The target is a DUF433 domain-containing protein from Halobacteria.

Target sequence: MSEIVTTADVLDGAPRIEGRRIGVHHIAKRIIDAGESTEQVAADYDLDIADVHRALVYYYDHPDEMREVQTNSVSDDLTVVRGPDDLDEEAQQQA

Starting nanobody, numbered sequentially along the chain: EVQLVESGGGLVQPGGSLRLSCAASGRTDRILFMAWYRQAPGKGRELVAGISNDGSKAYADSVKGRFTISRDNAKNTLYLQMNSLRPEDTAVYYCVAIAIGRSLSGGQDDPPHLYWGQGTLVTVSS

Modelled complex:
């Protein structure tokens, strides 16, 4: 069972699927912005469709948090290569 | 604006069944997603079941095989058939919807918004 969690050391504290480095904003962007189906997104990330549903509800239930997260996200949909130190500070803390 | 009204809650013995309904009204031209959430005493809200616009359905692991979500698009009504109920299913059940309203300016739809119902209590007890 996967919940939406936040951990300071993972994805810079962005809300994510428990046990995964898949953020709520990653899922929402594919469904809302790119128009992908919930089944396709679930399959691509190897998630249950319920995880995708939890992410969508979280996204719309926390609009201010999600706006802040998306202004800080640099690594999920675009390859913005400035150096390892700039892409994932929480992964640096873990490594 | 969308209003969600839940009904069908009540007291039932373990092993029993209930059917919850959620009627959506107001500006419901395009409901993209509906779901049932529940909140047991002293716990957070958790997804029970969801149904999205693409027809996909999802269930929490704890209710798979016992609960069935469905939607009547003509009536904008969401249902949850709950069978084989257990004491741990005791909670307030909430309907949620993500919906796009009809454009007020005649050209573009409003952005999606999340709506919550007021909840209906389900108590499963011997």
């Amino acid at each position: 069972m996967s919940e939406i969690v936040t951990t300071a050391d993972v994805l810079d504290g962005a809300p994510r699927i428990e046990g995964r480095r898949i953020g709520v904003h990653h899922i929402a962007k594919r469904i809302i912005d790119a128009g992908e189906s919930t089944e396709q997104v679930a399959a691509d990330y190897d998630l249950d469709i319920a995880d995708v549903h939890r992410a969508l509800v979280y996204y719309y239930d926390h609009p201010d948090e999600m706006r802040e997260v998306q202004t800080n996200s640099v690594s999920d949909d675009l390859t913005v290569v400035r150096g390892p130190d700039d892409l994932d500070e929480e992964a640096q803390q873990q490594a | 604006e969308v209003q969600l009204v839940e009904s069908g809650g009540g007291l039932v013995q373990p092993g029993g069944s209930l059917r919850l309904s959620c009627a959506a009204s107001g500006r419901t031209d395009r409901i993209l997603f509906m779901a049932w959430y529940r909140q047991a005493p002293g716990k957070g809200r958790e997804l029970v079941a969801g149904i999205s616009n693409d027809g996909s359905k999802a269930y929490a692991d704890s209710v798979k095989g016992r609960f069935t979500i469905s939607r009547d698009n003509a009536k904008n009504t969401l249902y949850l058939q709950m069978n084989s109920l257990r004491p741990e299913d005791t909670a307030v059940y909430y309907c949620v919807a993500i919906a796009i309203g009809r454009s007020l300016s005649g050209g573009q739809d409003d952005p999606p918004h999340l709506y919550w119902g007021q909840g209906t209590l389900v108590t499963v007890s011997s």

All structures and outcomes here are computed predictions, and none has been confirmed by experiment.

## Round 1: Tyr59

What happens with phenylalanine in place of Tyr59, a binder residue in CDR2 that only grazes the target's Ala50? The variant ranks about the same, and the parent sequence stays. Phenylalanine makes the same faint contact, which suggests that the tyrosine hydroxyl contributes little.

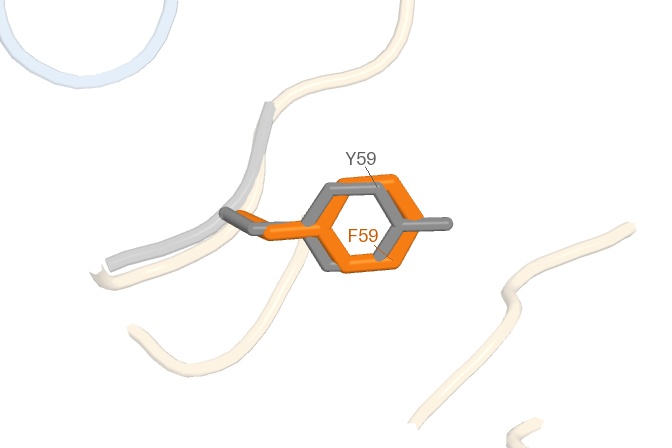
Phenylalanine in place of Tyr59, with the old side chain gray and the new one orange; target residues, blue in other close-ups, are too distant to appear. Here and below, any dashes link polar atoms that lie close in one sampled model; some don't hold up in repeat predictions, and the text doesn't count them.

## Round 2: Pro112

In CDR3, Pro112 rests against the target's Tyr60. How does aspartate in place of Pro112 fare? It ranks far worse, and the binder can no longer be placed reliably. Proline probably offers the aromatic ring a nonpolar surface while stiffening the loop, and a charged aspartate would do neither.

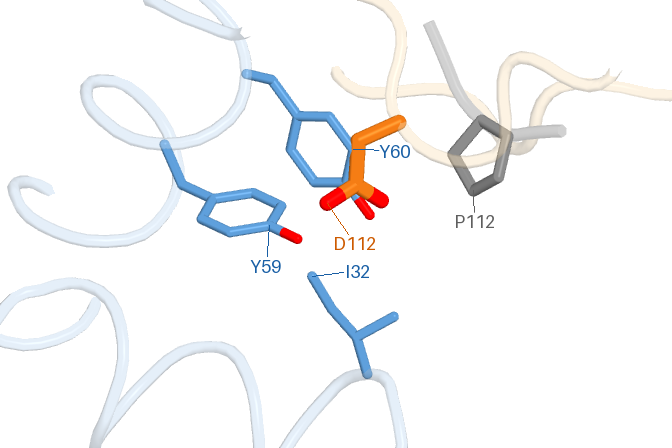
Aspartate in place of Pro112, laid onto the parent's pose beside target Ile32, Tyr59 and Tyr60.

## Round 3: Leu114

Further along CDR3, Leu114 lies against target Tyr60 and Asp61. What does phenylalanine in place of Leu114 do? It is expected to reduce affinity sharply. No dependable pose emerges, so the new contacts are unknown, but a rigid ring may not fit where the branched leucine does.

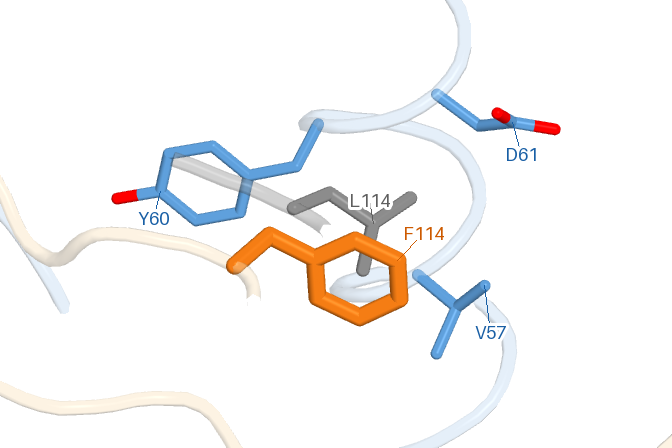
Phenylalanine in place of Leu114, with target Val57, Tyr60 and Asp61.

## Round 4: Leu114

What about histidine in place of Leu114, changing the same contact with target Tyr60 and Asp61? This is a much poorer predicted binder, with no trustworthy placement on the target. Histidine is both flat and polar, making it a likely mismatch for a spot filled by an aliphatic side chain.

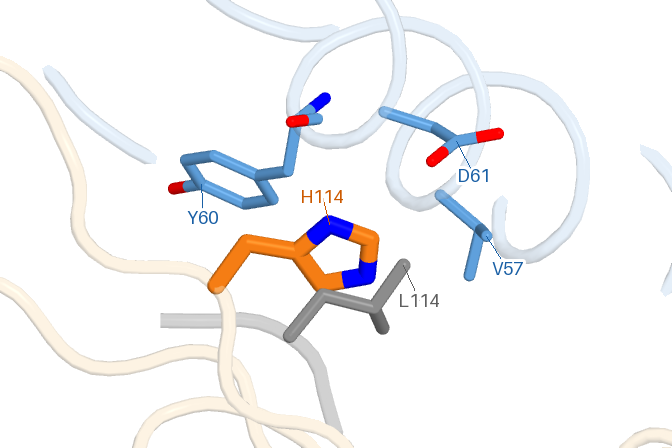
Histidine in place of Leu114, near target Val57, Tyr60 and Asp61.

## Round 5: Ser52

Ser52 in CDR2 forms a hydrogen bond with the target's Thr38. How does leucine in place of Ser52 compare? The modelled interface deteriorates. Leucine only brushes target Thr38 and Leu56, and the binder's Ser56 loses contact with target Glu39 and Ile49. The missing hydroxyl and the added bulk may both play a part.

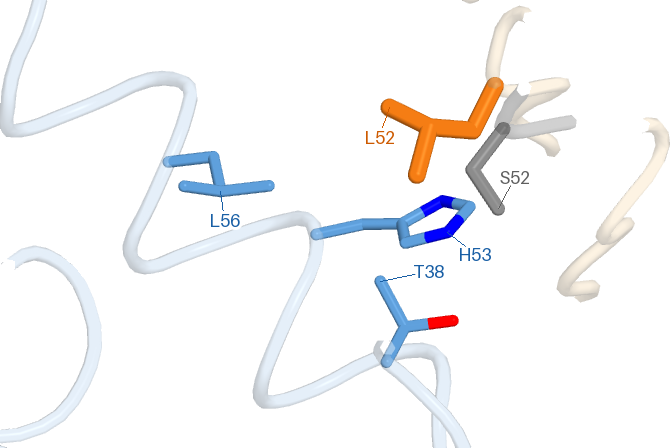
Leucine in place of Ser52, with target Thr38, His53 and Leu56.

## Round 6: Leu114

What comes of tyrosine in place of Leu114, the binder's contact with target Tyr60 and Asp61? The variant ranks far worse, and its pose is uncertain. With phenylalanine, histidine and tyrosine faring alike despite their different polarities, ring shape looks like the shared problem.

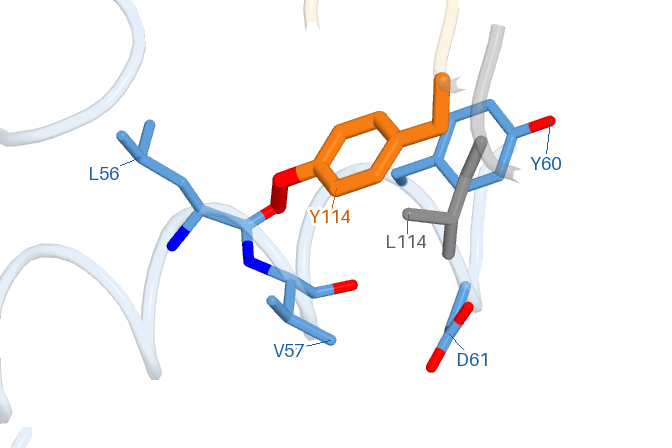
Tyrosine in place of Leu114, beside target Leu56, Val57, Tyr60 and Asp61.

## Round 7: Ala58

Ala58 in CDR2 sits against target Ile49, Ala50 and His53. What is the effect of glycine in place of Ala58? It is expected to enhance affinity greatly, and this variant becomes the parent sequence.

Glycine only skims those residues. Nearby, binder Ser52 gains packing against target Thr38 and a hydrogen bond to His53, while binder Asp54 trades a hydrogen bond to target Thr38 for one to the backbone of Glu39. Binder Ser56 loses contact with target Glu39, and binder Trp116 its hydrogen bond to target Asp61. Removing the methyl group plausibly lets CDR2 settle more comfortably against the target helix.

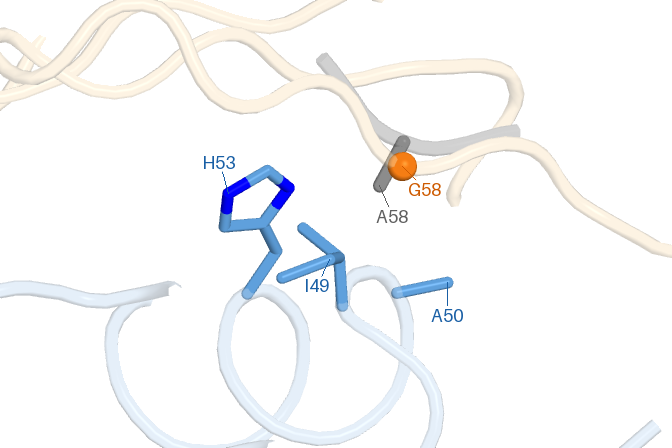
Glycine in place of Ala58, facing target Ile49, Ala50 and His53.

## Round 8: Gly58

Given that light contact with target Ile49, Ala50 and His53, how does tryptophan in place of Gly58 do? It is predicted to destabilize the complex severely. The binder shifts, and tryptophan meets target Met1 and Arg54. CDR3 picks up contacts, but binder Leu47 parts from target Ala50, and binder Ser52 from target Thr38. The order of glycine, then alanine, then tryptophan suggests there is very little room here.

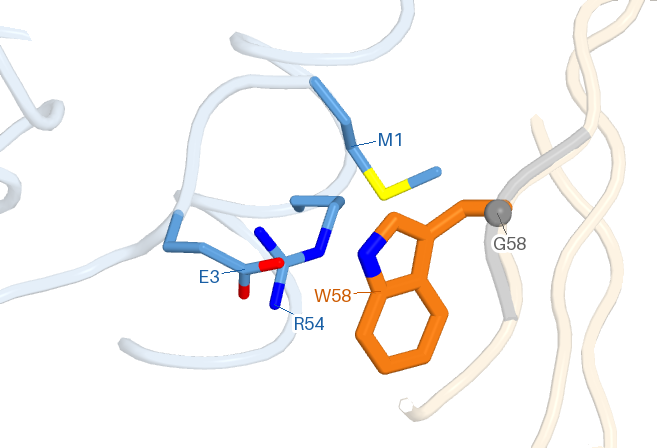
Tryptophan in place of Gly58, with the old binder laid onto the new pose near target Met1, Glu3 and Arg54.

## Round 9: Phe33

In CDR1, Phe33 leans on target His53 and Val57. What follows from proline in place of Phe33? The design ranks far worse and yields no reliable pose. Proline may be too short to reach the helix, and its constrained backbone could distort this part of the nanobody.

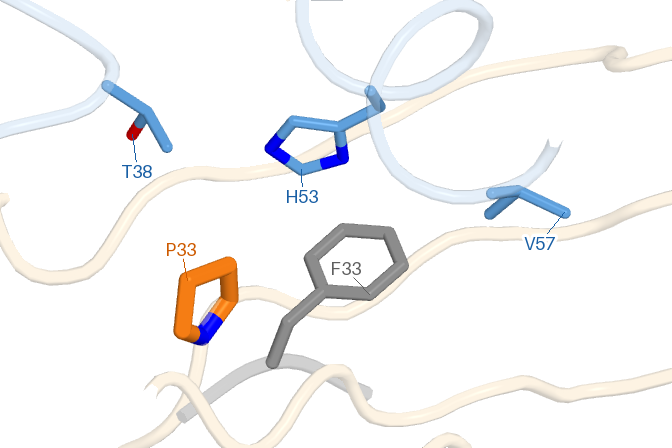
Proline in place of Phe33, with target Thr38, His53 and Val57.

## Round 10: Leu114

In the current parent sequence, Leu114 touches target Val57, Tyr60 and Asp61. Where does valine in place of Leu114 land? It is a poorer predicted binder. Valine keeps the contacts with Tyr60 and Asp61 but misses Val57, which binder Ile98 now touches. Other losses include the salt bridge from binder Arg45 to target Asp61. Leucine seems to supply the reach that valine lacks without the awkward shape of a ring.

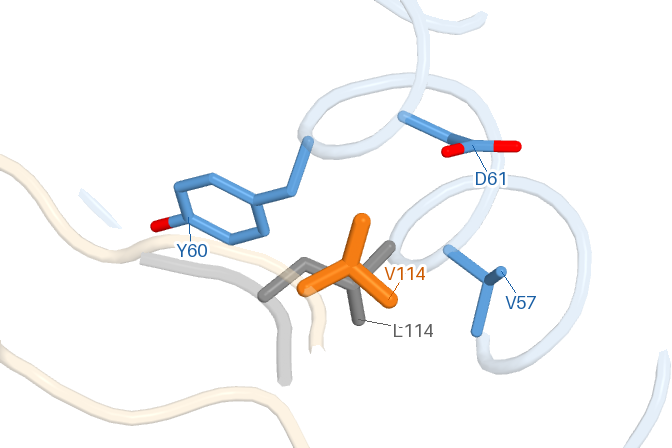
Valine in place of Leu114, beside target Val57, Tyr60 and Asp61.

## Round 11: Lys57

Lys57 in CDR2 makes only glancing contact with target Ile49 and His53. What does glutamine in place of Lys57 change? Predicted affinity is essentially level, so the parent sequence is kept. Glutamine touches the same pair just as lightly, suggesting that the positive charge matters little.

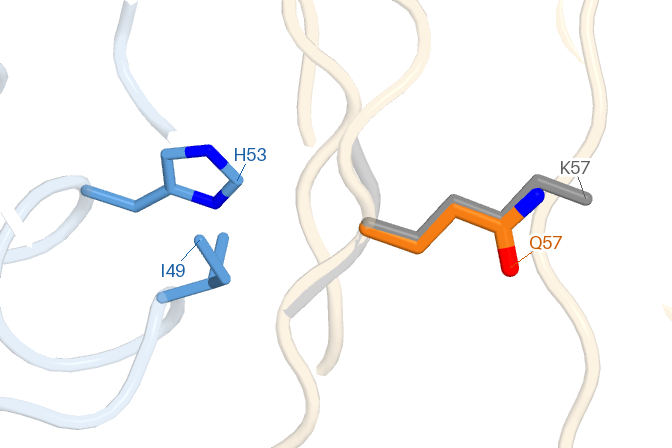
Glutamine in place of Lys57, near target Ile49 and His53.

## Round 12: Ser52

With Gly58 in the binder, Ser52 nestles against target Thr38 and hydrogen bonds to both Thr38 and His53. How does leucine in place of Ser52 fare in this setting? The modelled interface deteriorates sharply. Leucine contacts target Leu56 instead, and binder Asp54 loses its hold on target Ser37 and the Glu39 backbone. The penalty is larger than in round 5, perhaps because serine now has more interactions to lose.

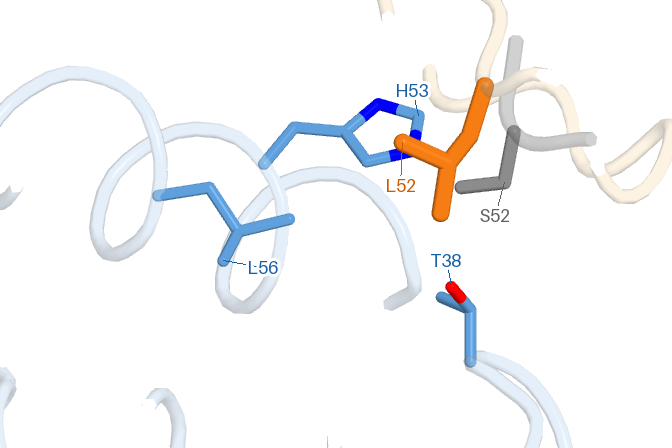
Leucine in place of Ser52, among target Thr38, His53 and Leu56.

## Round 13: Phe33

What happens with leucine in place of Phe33, whose ring meets target His53 and Val57? The variant is a better predicted binder and becomes the parent sequence, retaining Gly58. The pose shifts, with leucine lying against target His53 and Leu56 while binder Ile98 reaches target Val57. A medium, flexible hydrophobic side chain may follow this helix more closely than either phenylalanine or proline can.

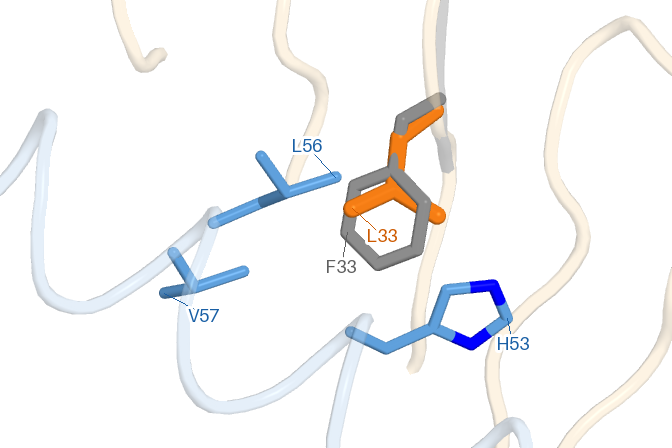
Leucine in place of Phe33, with the old binder laid onto the new pose by target His53, Leu56 and Val57.

## Round 14: Lys57

Binder Lys57 still just grazes target Ile49 and His53. How does isoleucine in place of Lys57 compare? It ranks about the same and is not carried forward. Isoleucine's contacts are equally faint, although the pose moves, separating binder Leu33 from target Leu56 and breaking a salt bridge between binder Lys64 and target Asp48. Position 57 appears to tolerate quite different chemistries.

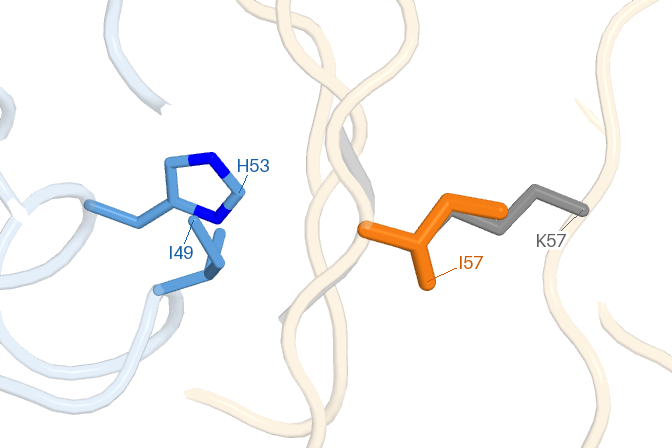
Isoleucine in place of Lys57, with target Ile49 and His53.

## Round 15: Asp110

Asp110 in CDR3 has no consistent contact with the target. What does proline in place of Asp110 do? Expected affinity is about unchanged, and the parent sequence stands. The pose shifts, but proline finds no lasting partner either, so this position probably contributes little to the interface.

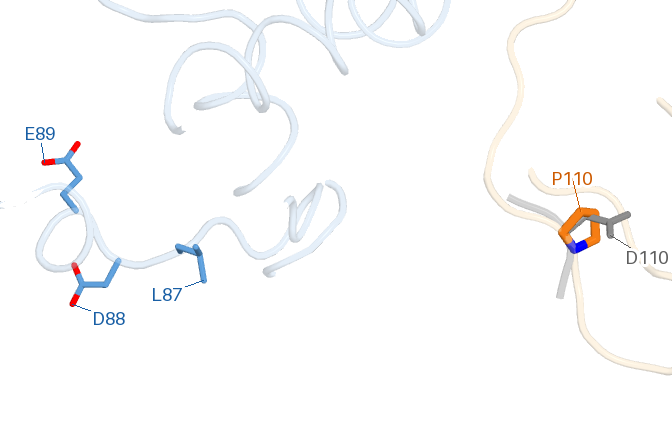
Proline in place of Asp110, with target Leu87, Asp88 and Glu89.

## Round 16: Ser52

Binder Ser52 now touches target Thr38 and hydrogen bonds to it. What results from glutamine in place of Ser52? It is predicted to destabilize the complex strongly. In a shifted pose, glutamine contacts and hydrogen bonds to both target Thr38 and His53. However, binder Leu33 loses target Leu56, and binder Asp54 loses target Ser37 and its bond to the Thr38 backbone. As with leucine, a larger side chain seems to displace its neighbours, even when it makes hydrogen bonds of its own.

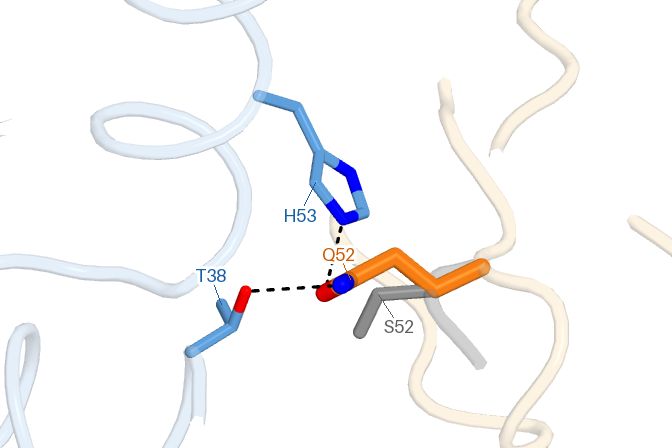
Glutamine in place of Ser52, beside target Thr38 and His53.

## Round 17: Ala99

How does the design respond to tyrosine in place of Ala99, a CDR3 residue with no regular target partner? The ranking holds about steady, and the replacement is not kept. Tyrosine also lacks a persistent contact. A shift in pose brings binder Leu32, Asp54 and Trp116 against target Ile31, Thr38 and Val57 respectively, apparently without net benefit.

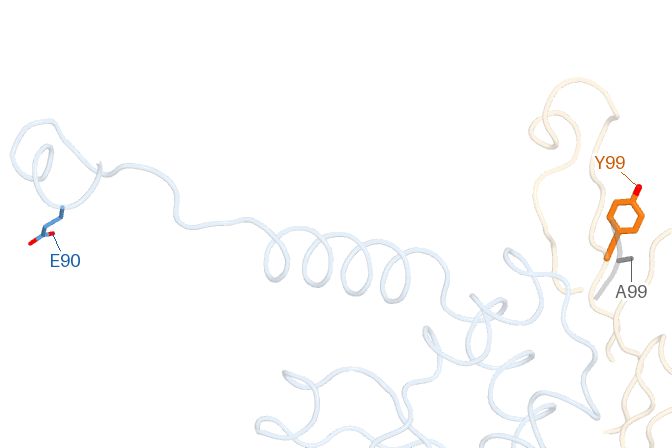
Tyrosine in place of Ala99, with target Glu90.

## Round 18: Ile31

The binder's own Ile31, in CDR1, makes no sustained contact with the target. What about asparagine in place of Ile31? It ranks far worse and is set aside. Asparagine finds no steady partner, and the pose shifts. Some contacts appear, but binder Leu33, Ser52 and Asp54 lose interactions with target Leu56, Thr38 and Ser37 respectively. Direct contacts at position 31 do not explain the result; isoleucine may help hold the loop in shape.

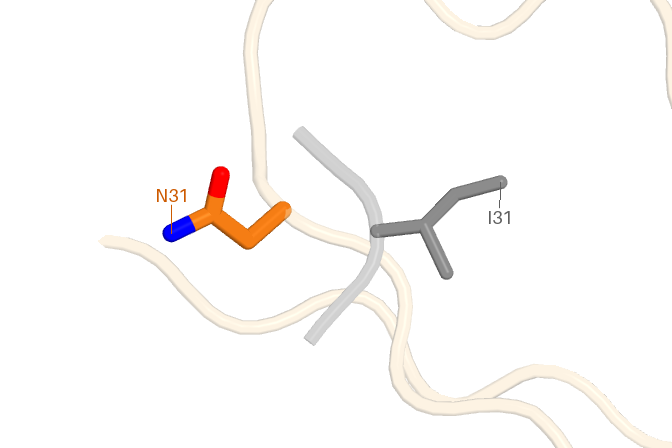
Asparagine in place of Ile31, with the old binder laid onto the new pose and no target residue near enough to draw.

## What the predictions favor

The best design has glycine in place of Ala58 and leucine in place of Phe33. It ranks far better than the starting nanobody, and its interface is predicted with confidence.

Final sequence: EVQLVESGGGLVQPGGSLRLSCAASGRTDRILLMAWYRQAPGKGRELVAGISNDGSKGYADSVKGRFTISRDNAKNTLYLQMNSLRPEDTAVYYCVAIAIGRSLSGGQDDPPHLYWGQGTLVTVSS

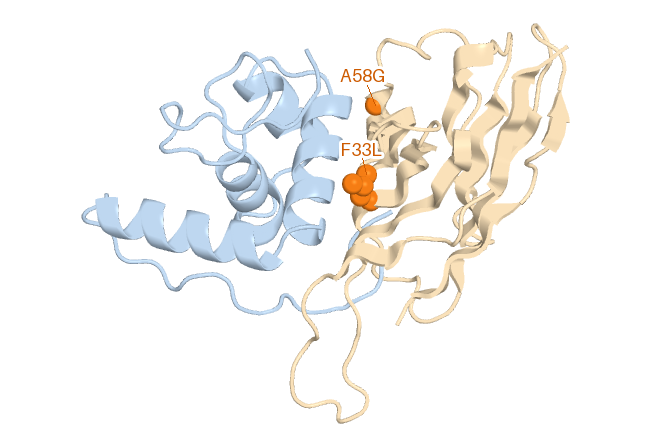
The final complex, with the target pale blue, the binder pale orange and the side chains that differ from the start as orange spheres.

The predictions favor moderately sized nonpolar side chains along the target helix from Ile49 to Asp61. Leucine is the best residue tried at binder position 33, against target His53 and Leu56, and at 114, against target Val57, Tyr60 and Asp61. Binder Pro112 is preferred to aspartate beside target Tyr60. The binder's Tyr37, Leu47 and Ile98 also cover this helix, though no replacement tests them.

In CDR2, the modelled interface favors small residues: glycine at 58, facing the helix, and serine at 52, hydrogen bonded to target Thr38. Around them, binder Asp54 bonds to the backbone of target Thr38 and Glu39, and framework Lys64 pairs with target Asp48.

Binder positions 57, 59, 99 and 110 accept the replacements tried with little predicted effect. The predictions argue against bulk at 52 or 58, proline at 33, and rings or the shorter valine at 114. They also favor keeping the binder's Ile31, even though it has no steady contact with the target.